# Designing an antibody against a GTP cyclohydrolase

How can an antibody grip a largely helical surface that mixes charged, aromatic and small side chains? Covering a polar group strips away its water, a cost that new interactions must repay. The surface here belongs to GTP cyclohydrolase from a Coxiellaceae bacterium. All structures and effects below are predicted, and none is measured.

Target: MHMFIIELTYTQPIDIVEQWLASHKAYLQEHFASGEFIASGPKIPRDGGIIVCIADQKSIQALIEEDPFYQQGIAEFRVREFKVSRHHDALKRLVDSDSSA

Starting antibody Fv: VH: EVQLQESGPSLVKPSQTLSLTCSVTGDSVSSHLWSWIRKFPGNKLEYMGYIRSDGRTFYHPSLKSRISITRDTSKNQYYLQLNSVTTEDTATYYCARRPGRYWGQGTSVTVSS VL: DIVLTQSPATLSVTPGDSVSLSCRASQSVDDGVHWYQQKSHESPRLLIKYVPQLESGIPSRFSGSGSGTDFTLSINSVETEDFGMYFCQQAYTASRTFGGGTKLEIK

Here is the predicted structure of the unmutated complex.
């Protein structure tokens, strides 16, 4: 069971970032609803953001490429994969498929 | 120019398995989330479930014992299988890419003796 | 399950009228509501995603508002091509429940 830390670093001025922020939020909402995303938020200081997600090596690049910030060249994306050895009980439904066939 | 197209039988007998195919062009079924939705007579929509880019699925709880959504990435298709159908499963079936911009044209399925 | 209740069930109007369609969720869904139009023999057409975001290519006479449990689709100056069914959908949970629909028909 693997998770990914996706770090975004803005490469465009904040005015451009804000023009696309609504589209980026819709992307996040879609993948939170699916259980792919666990947490996200702006970095401190705010030069980008972090997304914590459940994916695999085959799907992580496709997931990143759906982001309007990727598509419009608004942020640079860095990815760290880790194997989940332990997780909080509150995350059990997300790390276990709720409706696997 | 993402396009989806449903295919499969228009008539299925009660207790049989309904099998539908969604053929996708202009995008890969290995990315995004891919849904099945149906519309009953009387204009009621039901979200049936989806398959994720990593192959994991979600099924509506009312269907969980009877439904399977699978994919074949080499054919760029994904599938609906609904077991043990009854006349209450008579509906128009749609495939769609989430969040909901792209839909197939729909395929009408009647469950009847 | 989250229940979405749409009202009214039918709304009869003359082209040029401005209208509002209601969707009420049984529990908070934040801004996780989509709106669809469906005409006879057509697939649903996404109008609004994650209220209030207007989908690309949808005329600006359509707008969505609301948050939490109470949502509204507004059509400013209805055109003849706007008649048909309108559905809300919650996209806050994986179940993605649809409302029962509102029929917009010519008076």
């Amino acid at each position: 069971m693997h998770m990914f830390i996706i770090e975004l670093t803005y490469t465009q001025p904040i005015d451009i970032v804000e023009q696309w922020l609504a589209s980026h939020k819709a992307y996040l909402q879609e993948h939170f609803a699916s259980g792919e995303f666990i947490a996200s938020g702006p970095k401190i200081p705010r030069d980008g953001g972090i997304i914590v997600c459940i994916a695999d090596q085959k799907s992580i690049q496709a997931l990143i490429e759906e982001d309007p910030f990727y598509q419009q060249g608004i942020a640079e994306f860095r990815v760290r994969e880790f194997k989940v050895s332990r997780h909080h009980d509150a995350l059990k439904r997300l790390v276990d498929s709720d409706s696997s066939a | 120019e993402v396009q989806l197209q449903e295919s499969g039988p228009s008539l299925v007998k009660p207790s049989q398995t309904l099998s539908l195919t969604c053929s996708v062009t202009g995008d890969s079924v290995s990315s995004h989330l891919w849904s099945w939705i149906r519309k009953f007579p009387g204009n009621k929509l039901e979200y049936m479930g989806y398959i994720r880019s990593d192959g994991r699925t979600f099924y509506h709880p009312s269907l969980k014992s009877r439904i399977s959504i699978t994919r074949d990435t080499s054919k760029n298709q994904y599938y609906l299988q609904l077991n043990s159908v009854t006349t209450e499963d008579t509906a128009t079936y749609y495939c769609a890419r989430r969040p909901g911009r792209y839909w197939g044209q729909g395929t009408s399925v009647t469950v009847s003796s | 399950d989250i229940v979405l209740t749409q009202s009214p069930a039918t709304l009869s109007v003359t082209p040029g009228d401005s209208v509002s369609l209601s969707c009420r969720a049984s529990q908070s869904v934040d801004d996780g509501v989509h709106w669809y139009q469906q005409k006879s023999h057509e697939s649903p057409r996404l109008l609004i995603k994650y209220v209030p975001q207007l989908e690309s290519g949808i005329p600006s006479r359509f707008s969505g508002s609301g948050s939490g449990t109470d949502f509204t689709l507004s059509i400013n100056s209805v055109e003849t091509e706007d008649f048909g069914m309108y559905f809300c959908q919650q996209a806050y949970t994986a179940s993605r429940t649809f409302g029962g629909g509102t029929k917009l028909e010519i008076k």

Numbering is sequential along each chain. The starting design is the current lead until a variant improves on it.

## Step 1: heavy Y50T, light Y50T

Problem: What happens when these CDR-H2 and CDR-L2 tyrosines shrink to threonine?

Solution: Predicted affinity is far lower, with no reliable binding arrangement. Heavy Tyr50 lay against target Ser34, while light Tyr50 covered target Ala26 and Gln29 and hydrogen-bonded to Glu30. Threonine probably lacks the reach, though either mutation could be responsible.

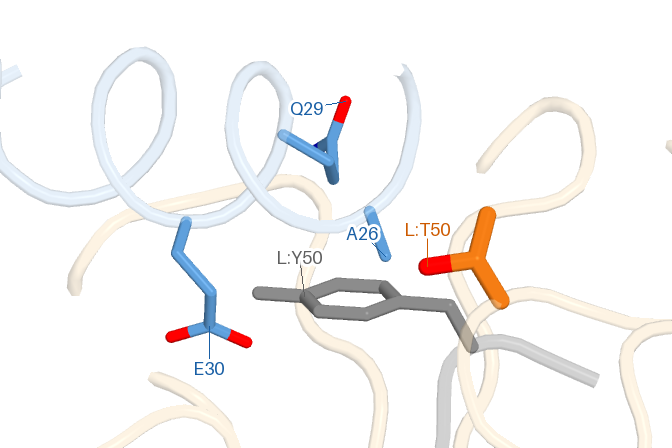
Light Y50T near target Ala26, Gln29 and Glu30, with the old side chain gray, the new one orange and target residues blue. Each close-up shows one of several predicted models, with close polar atoms joined by dashes; the text goes by what most predictions agree on, which may be fewer bonds.

## Step 2: heavy R98H, light Y50P

Problem: How do histidine in CDR-H3 and proline in CDR-L2 fare?

Solution: The pair gives far lower predicted affinity and an uncertain placement. Heavy Arg98 formed a salt bridge with target Glu30, which light Tyr50 also held. Histidine is mostly neutral and proline donates no hydrogen bond, so Glu30 plausibly loses partners.

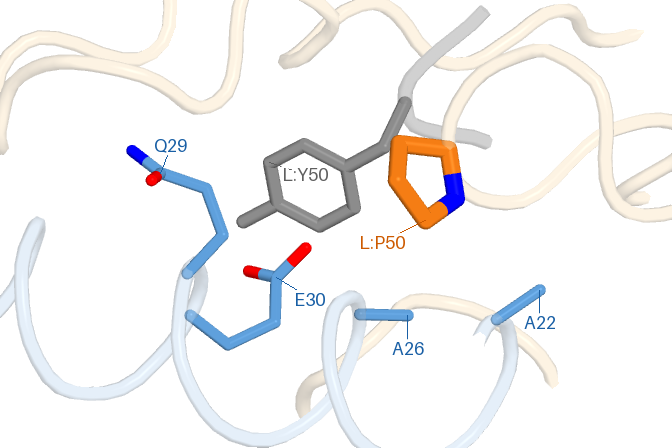
Light Y50P beside target Ala22, Ala26, Gln29 and Glu30.

## Step 3: heavy R98Y, light A94V

Problem: What follows from tyrosine in CDR-H3 and valine in CDR-L3?

Solution: Again predicted affinity is far lower, and the docking is doubtful. Tyrosine cannot supply heavy Arg98's charge to target Glu30. Light Ala94 only grazed target Ala33, but valine's share of the loss is unknown.

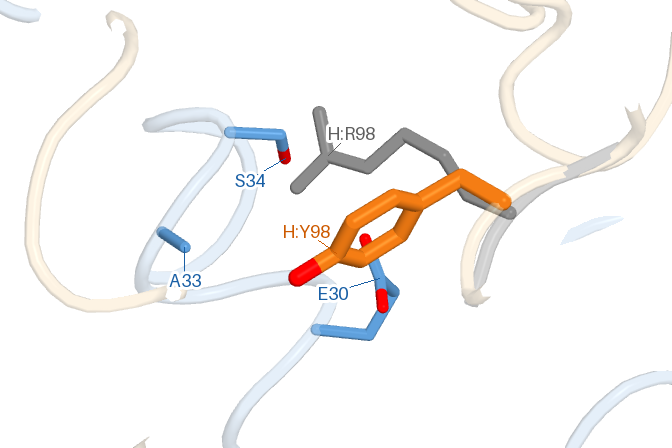
Heavy R98Y, overlaid on the earlier pose, with target Glu30, Ala33 and Ser34.

## Step 4: heavy L33V, light Y92W

Problem: What if a CDR-H1 residue shrinks while a CDR-L3 ring grows?

Solution: Predicted affinity is far lower, without a dependable pose. Heavy Leu33 skimmed target Glu30, His31, Ser34 and Glu36, and light Tyr92 skimmed target Ala33. Such faint contacts do not explain the loss.

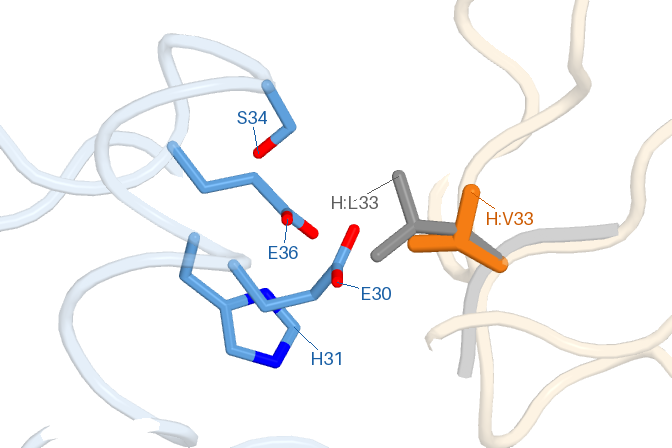
Heavy L33V, overlaid on the earlier pose, with target Glu30, His31, Ser34 and Glu36.

## Step 5: heavy R56G, light Y92L

Problem: How does glycine in CDR-H2 combine with leucine in CDR-L3?

Solution: The result is far lower predicted affinity and no trustworthy complex. Heavy Arg56 brushed target Met1, Ile54, Leu94 and Val95, and light Tyr92 was similarly marginal. Glycine may loosen its loop, but the contacts give no clear cause.

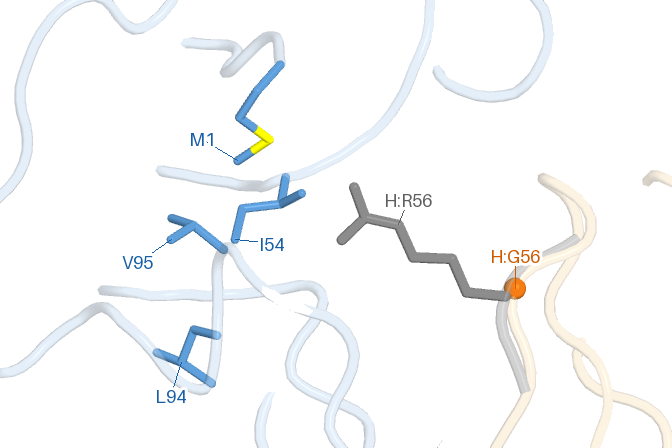
Heavy R56G, overlaid on the earlier pose, with target Met1, Ile54, Leu94 and Val95.

## Step 6: heavy Y59N, light G32R

Problem: What do asparagine in CDR-H2 and arginine in CDR-L1 do?

Solution: They leave predicted affinity far lower and the placement unresolved. Heavy Tyr59 hardly reached target Ser100, and light Gly32 had no lasting contact. Crowding by arginine is possible but unproven.

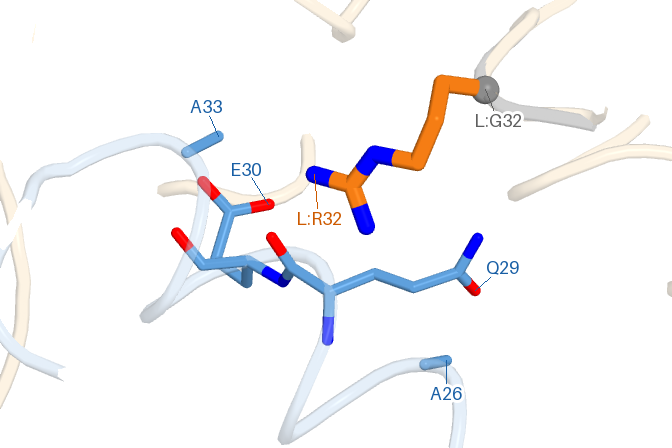
Light G32R, overlaid on the earlier pose, with target Ala26, Gln29, Glu30 and Ala33.

## Step 7: heavy P99G

Problem: What happens when this CDR-H3 proline becomes glycine?

Solution: Predicted affinity is far higher, making this the current lead. Heavy Pro99 grazed target Glu30, and glycine makes no persistent contact, but the pose shifts. Heavy Ser31 and Arg52 gain hydrogen bonds to the backbone of target Lys58 and Gly35, respectively. Heavy His32 moves from target Glu66 to Ala62, and heavy Arg98 gives up its salt bridge to target Glu30. Backbone freedom probably lets the antibody seat better.

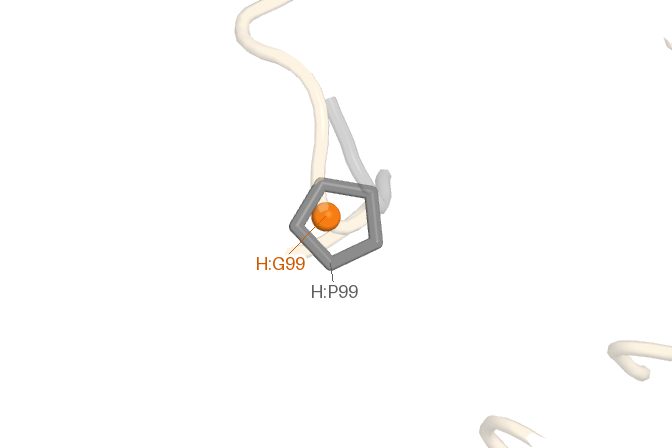
Heavy P99G, with the old binder overlaid on the new pose and no target residue near enough to draw.

## Step 8: heavy S31I, light R96K

Problem: How do isoleucine in CDR-H1 and lysine in CDR-L3 perform?

Solution: With both, predicted affinity is higher, and both are carried forward. Heavy Ile31 trades serine's hydrogen bond for nonpolar contact with target Lys58. Light Lys96 keeps the salt bridge to target Glu30 and also nestles against it. Either closer fit could explain the gain.

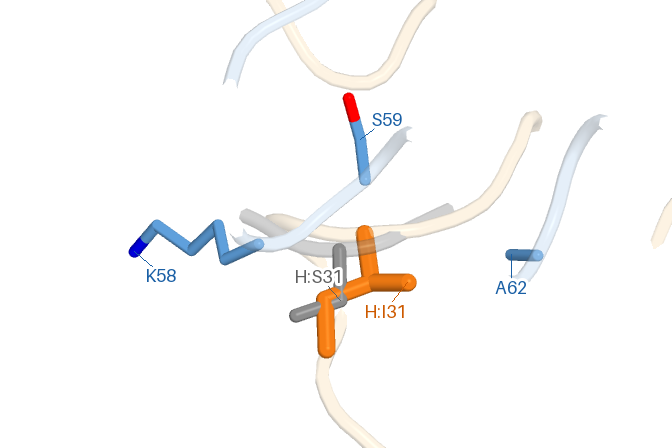
Heavy S31I beside target Lys58, Ser59 and Ala62.

## Step 9: heavy R98I, light V51P

Problem: What comes of isoleucine in CDR-H3 with proline in CDR-L2?

Solution: Predicted affinity is far lower than the current lead's. Heavy Arg98 by now hydrogen-bonds to target His31 and forms salt bridges with Glu36 and Glu66, all of which isoleucine loses. Light Pro51 gains a backbone hydrogen bond to target Ser23, and light Lys49 pairs with target Glu66, apparently without compensating.

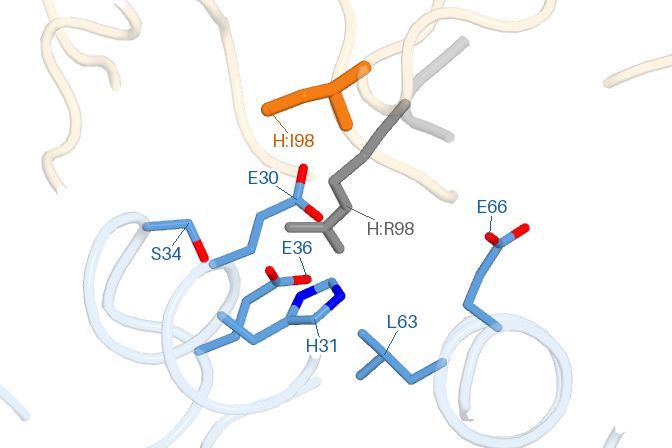
Heavy R98I among target Glu30, His31, Ser34, Glu36, Leu63 and Glu66.

## Step 10: light Y50L

Problem: How does leucine compare with tyrosine in CDR-L2?

Solution: Leucine gives lower predicted affinity. It still meets target Ala26 and Tyr27, but loses tyrosine's contact with Pro68 and hydrogen bonds to Ser23 and Glu30. The position seems to need a broad ring with a polar tip.

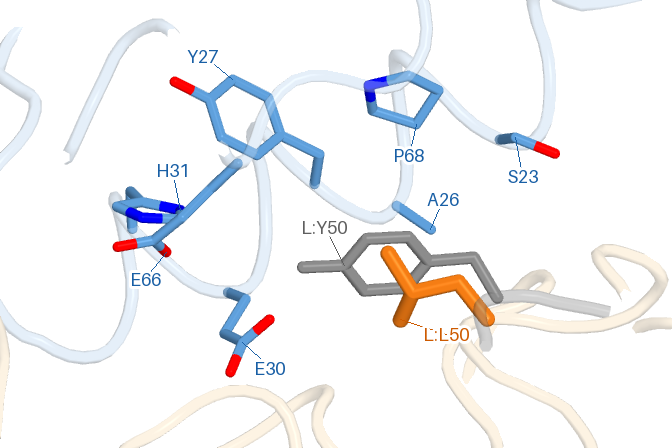
Light Y50L with target Ser23, Ala26, Tyr27, Glu30 and Pro68 among its neighbors.

## Step 11: heavy V29I

Problem: What does an extra carbon in CDR-H1 do?

Solution: Predicted affinity is essentially unchanged, so the current lead stays. Neither side chain steadily contacts the target, which probably explains the indifference.

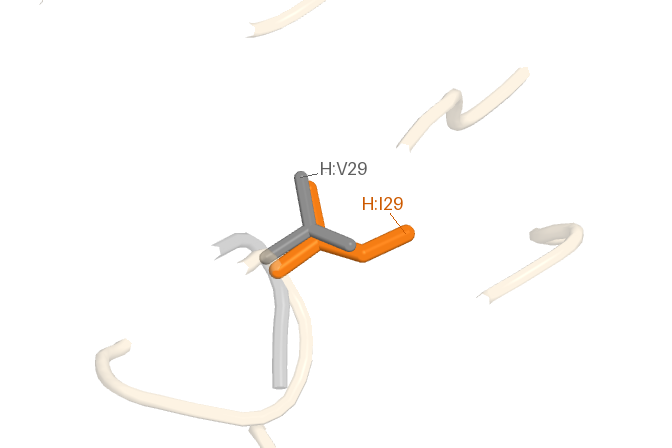
Heavy V29I, with no target residue near enough to draw.

## Step 12: heavy T57I, light Q53M

Problem: What if polar residues in CDR-H2 and CDR-L2 turn nonpolar?

Solution: Predicted affinity holds about level, and neither mutation is kept. Heavy Ile57 loses threonine's faint touch on target Ser100 and Ala101. Light Met53 still lies against target Trp20 and Pro68, and replaces a hydrogen bond to Gln71 with nonpolar contact, perhaps an even trade.

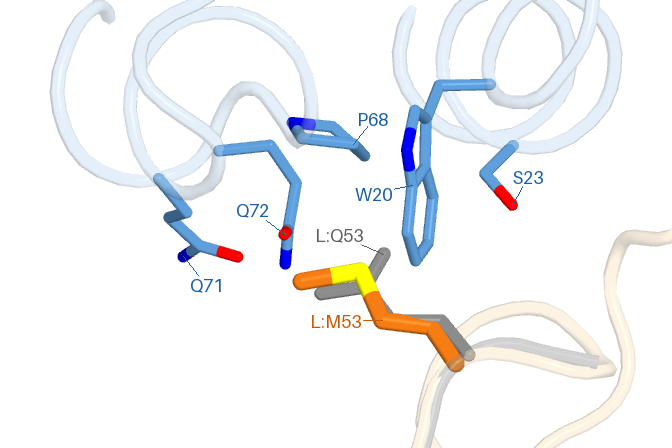
Light Q53M near target Trp20, Ser23, Pro68, Gln71 and Gln72.

## Step 13: heavy R98T

Problem: How does a small polar residue fare at this CDR-H3 position?

Solution: Alone, this mutation makes predicted affinity far lower. Threonine only brushes target Glu30, abandoning His31, Glu36 and Glu66, although heavy Ser53 gains a hydrogen bond to target Ser59. Arginine's reach and charge both appear important.

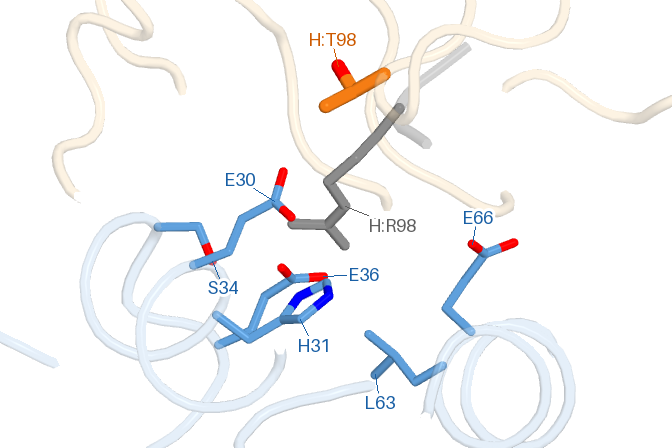
Heavy R98T among target Glu30, His31, Ser34, Glu36, Leu63 and Glu66.

## Step 14: light D31A, light P52I

Problem: What do alanine in CDR-L1 and isoleucine in CDR-L2 bring?

Solution: Predicted affinity is higher, and the pair joins the current lead. Light Ala31 keeps aspartate's contact with target Ala22 without placing a charge there. Light Ile52 rests on target Trp20, whereas proline merely grazed Ser23. Heavy Arg98 also gains a hydrogen bond to target Ser34. Better nonpolar matching may help, though neither mutation is isolated.

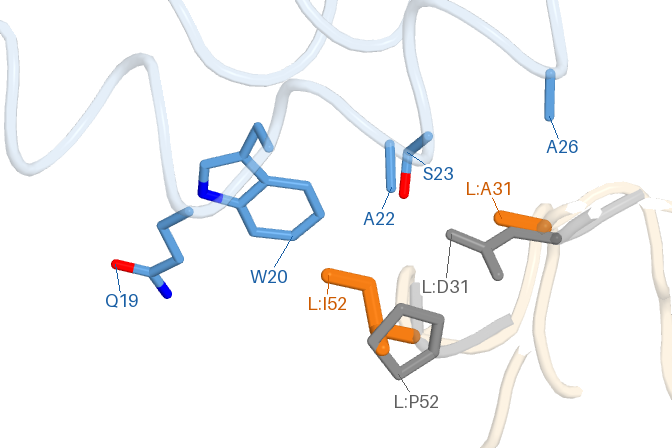
Light D31A and P52I near target Gln19, Trp20, Ala22, Ser23 and Ala26.

## Step 15: heavy S30T, light Q53M

Problem: How does threonine in CDR-H1 combine with methionine in CDR-L2?

Solution: Little changes in predicted affinity, and the current lead stands. Heavy Thr30 hydrogen-bonds to target Lys58, which serine scarcely reached. Light Met53 contacts target Trp20, Pro68 and Gln71 but forfeits the hydrogen bond to Gln71. Gains and losses may cancel.

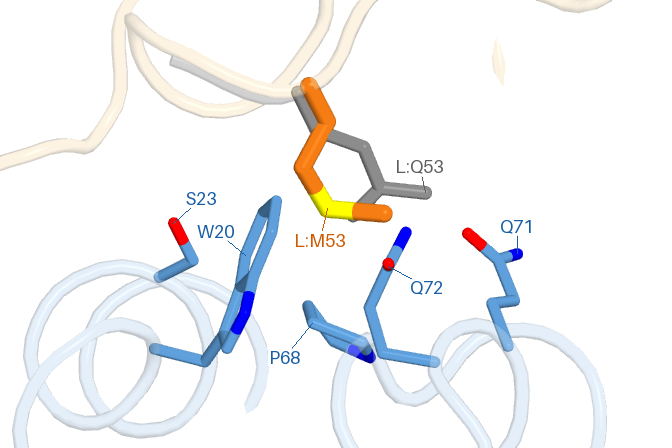
Light Q53M beside target Trp20, Ser23, Pro68, Gln71 and Gln72.

## Step 16: heavy R98V

Problem: What is the effect of valine at this CDR-H3 position?

Solution: Predicted affinity is lower, so arginine stays. Valine just grazes target Glu30, losing the hydrogen bonds to His31 and Ser34 and the salt bridges to Glu36 and Glu66. Heavy Arg56 also releases the backbone of target Val95. As with isoleucine and threonine, a short neutral side chain seems unable to serve this polar cluster.

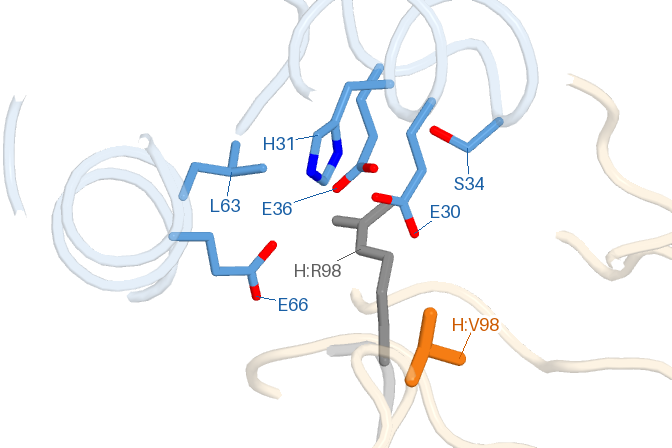
Heavy R98V among target Glu30, His31, Ser34, Glu36, Leu63 and Glu66.

## The final design

The best design comes from step 14 and carries heavy S31I and P99G with light D31A, P52I and R96K. Its predicted affinity is far higher than the starting design's, and its interface is modelled with confidence.

Final sequences: VH: EVQLQESGPSLVKPSQTLSLTCSVTGDSVSIHLWSWIRKFPGNKLEYMGYIRSDGRTFYHPSLKSRISITRDTSKNQYYLQLNSVTTEDTATYYCARRGGRYWGQGTSVTVSS VL: DIVLTQSPATLSVTPGDSVSLSCRASQSVDAGVHWYQQKSHESPRLLIKYVIQLESGIPSRFSGSGSGTDFTLSINSVETEDFGMYFCQQAYTASKTFGGGTKLEIK

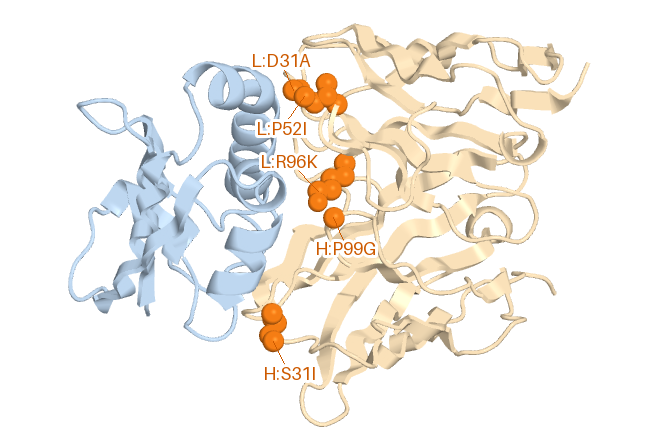
The final complex, with the target pale blue, the binder pale orange and side chains that differ from the start as orange spheres.

## What this target wants

The predictions favor long cationic side chains at the target's glutamates: heavy Arg98 for Glu36 and Glu66, and light Lys96 for Glu30. Light Tyr50 supplies a ring across target Ser23, Ala26, Tyr27 and Pro68, plus a hydrogen bond to Glu30. Heavy Arg52 and Arg56 bond to the target backbone at Ser34 and Gly35 and from Leu94 to Asp96, respectively.

Around this core, the predictions favor flexible glycine at heavy 99. Nonpolar heavy Ile31, light Ala31 and light Ile52 appear to suit target Lys58, Ala22 and Trp20, though each arrives with another mutation. Heavy 29 and light 53 seem tolerant of the changes tried. Avoid short or neutral residues at heavy 98, loss of the tyrosine at light 50, and proline at heavy 99.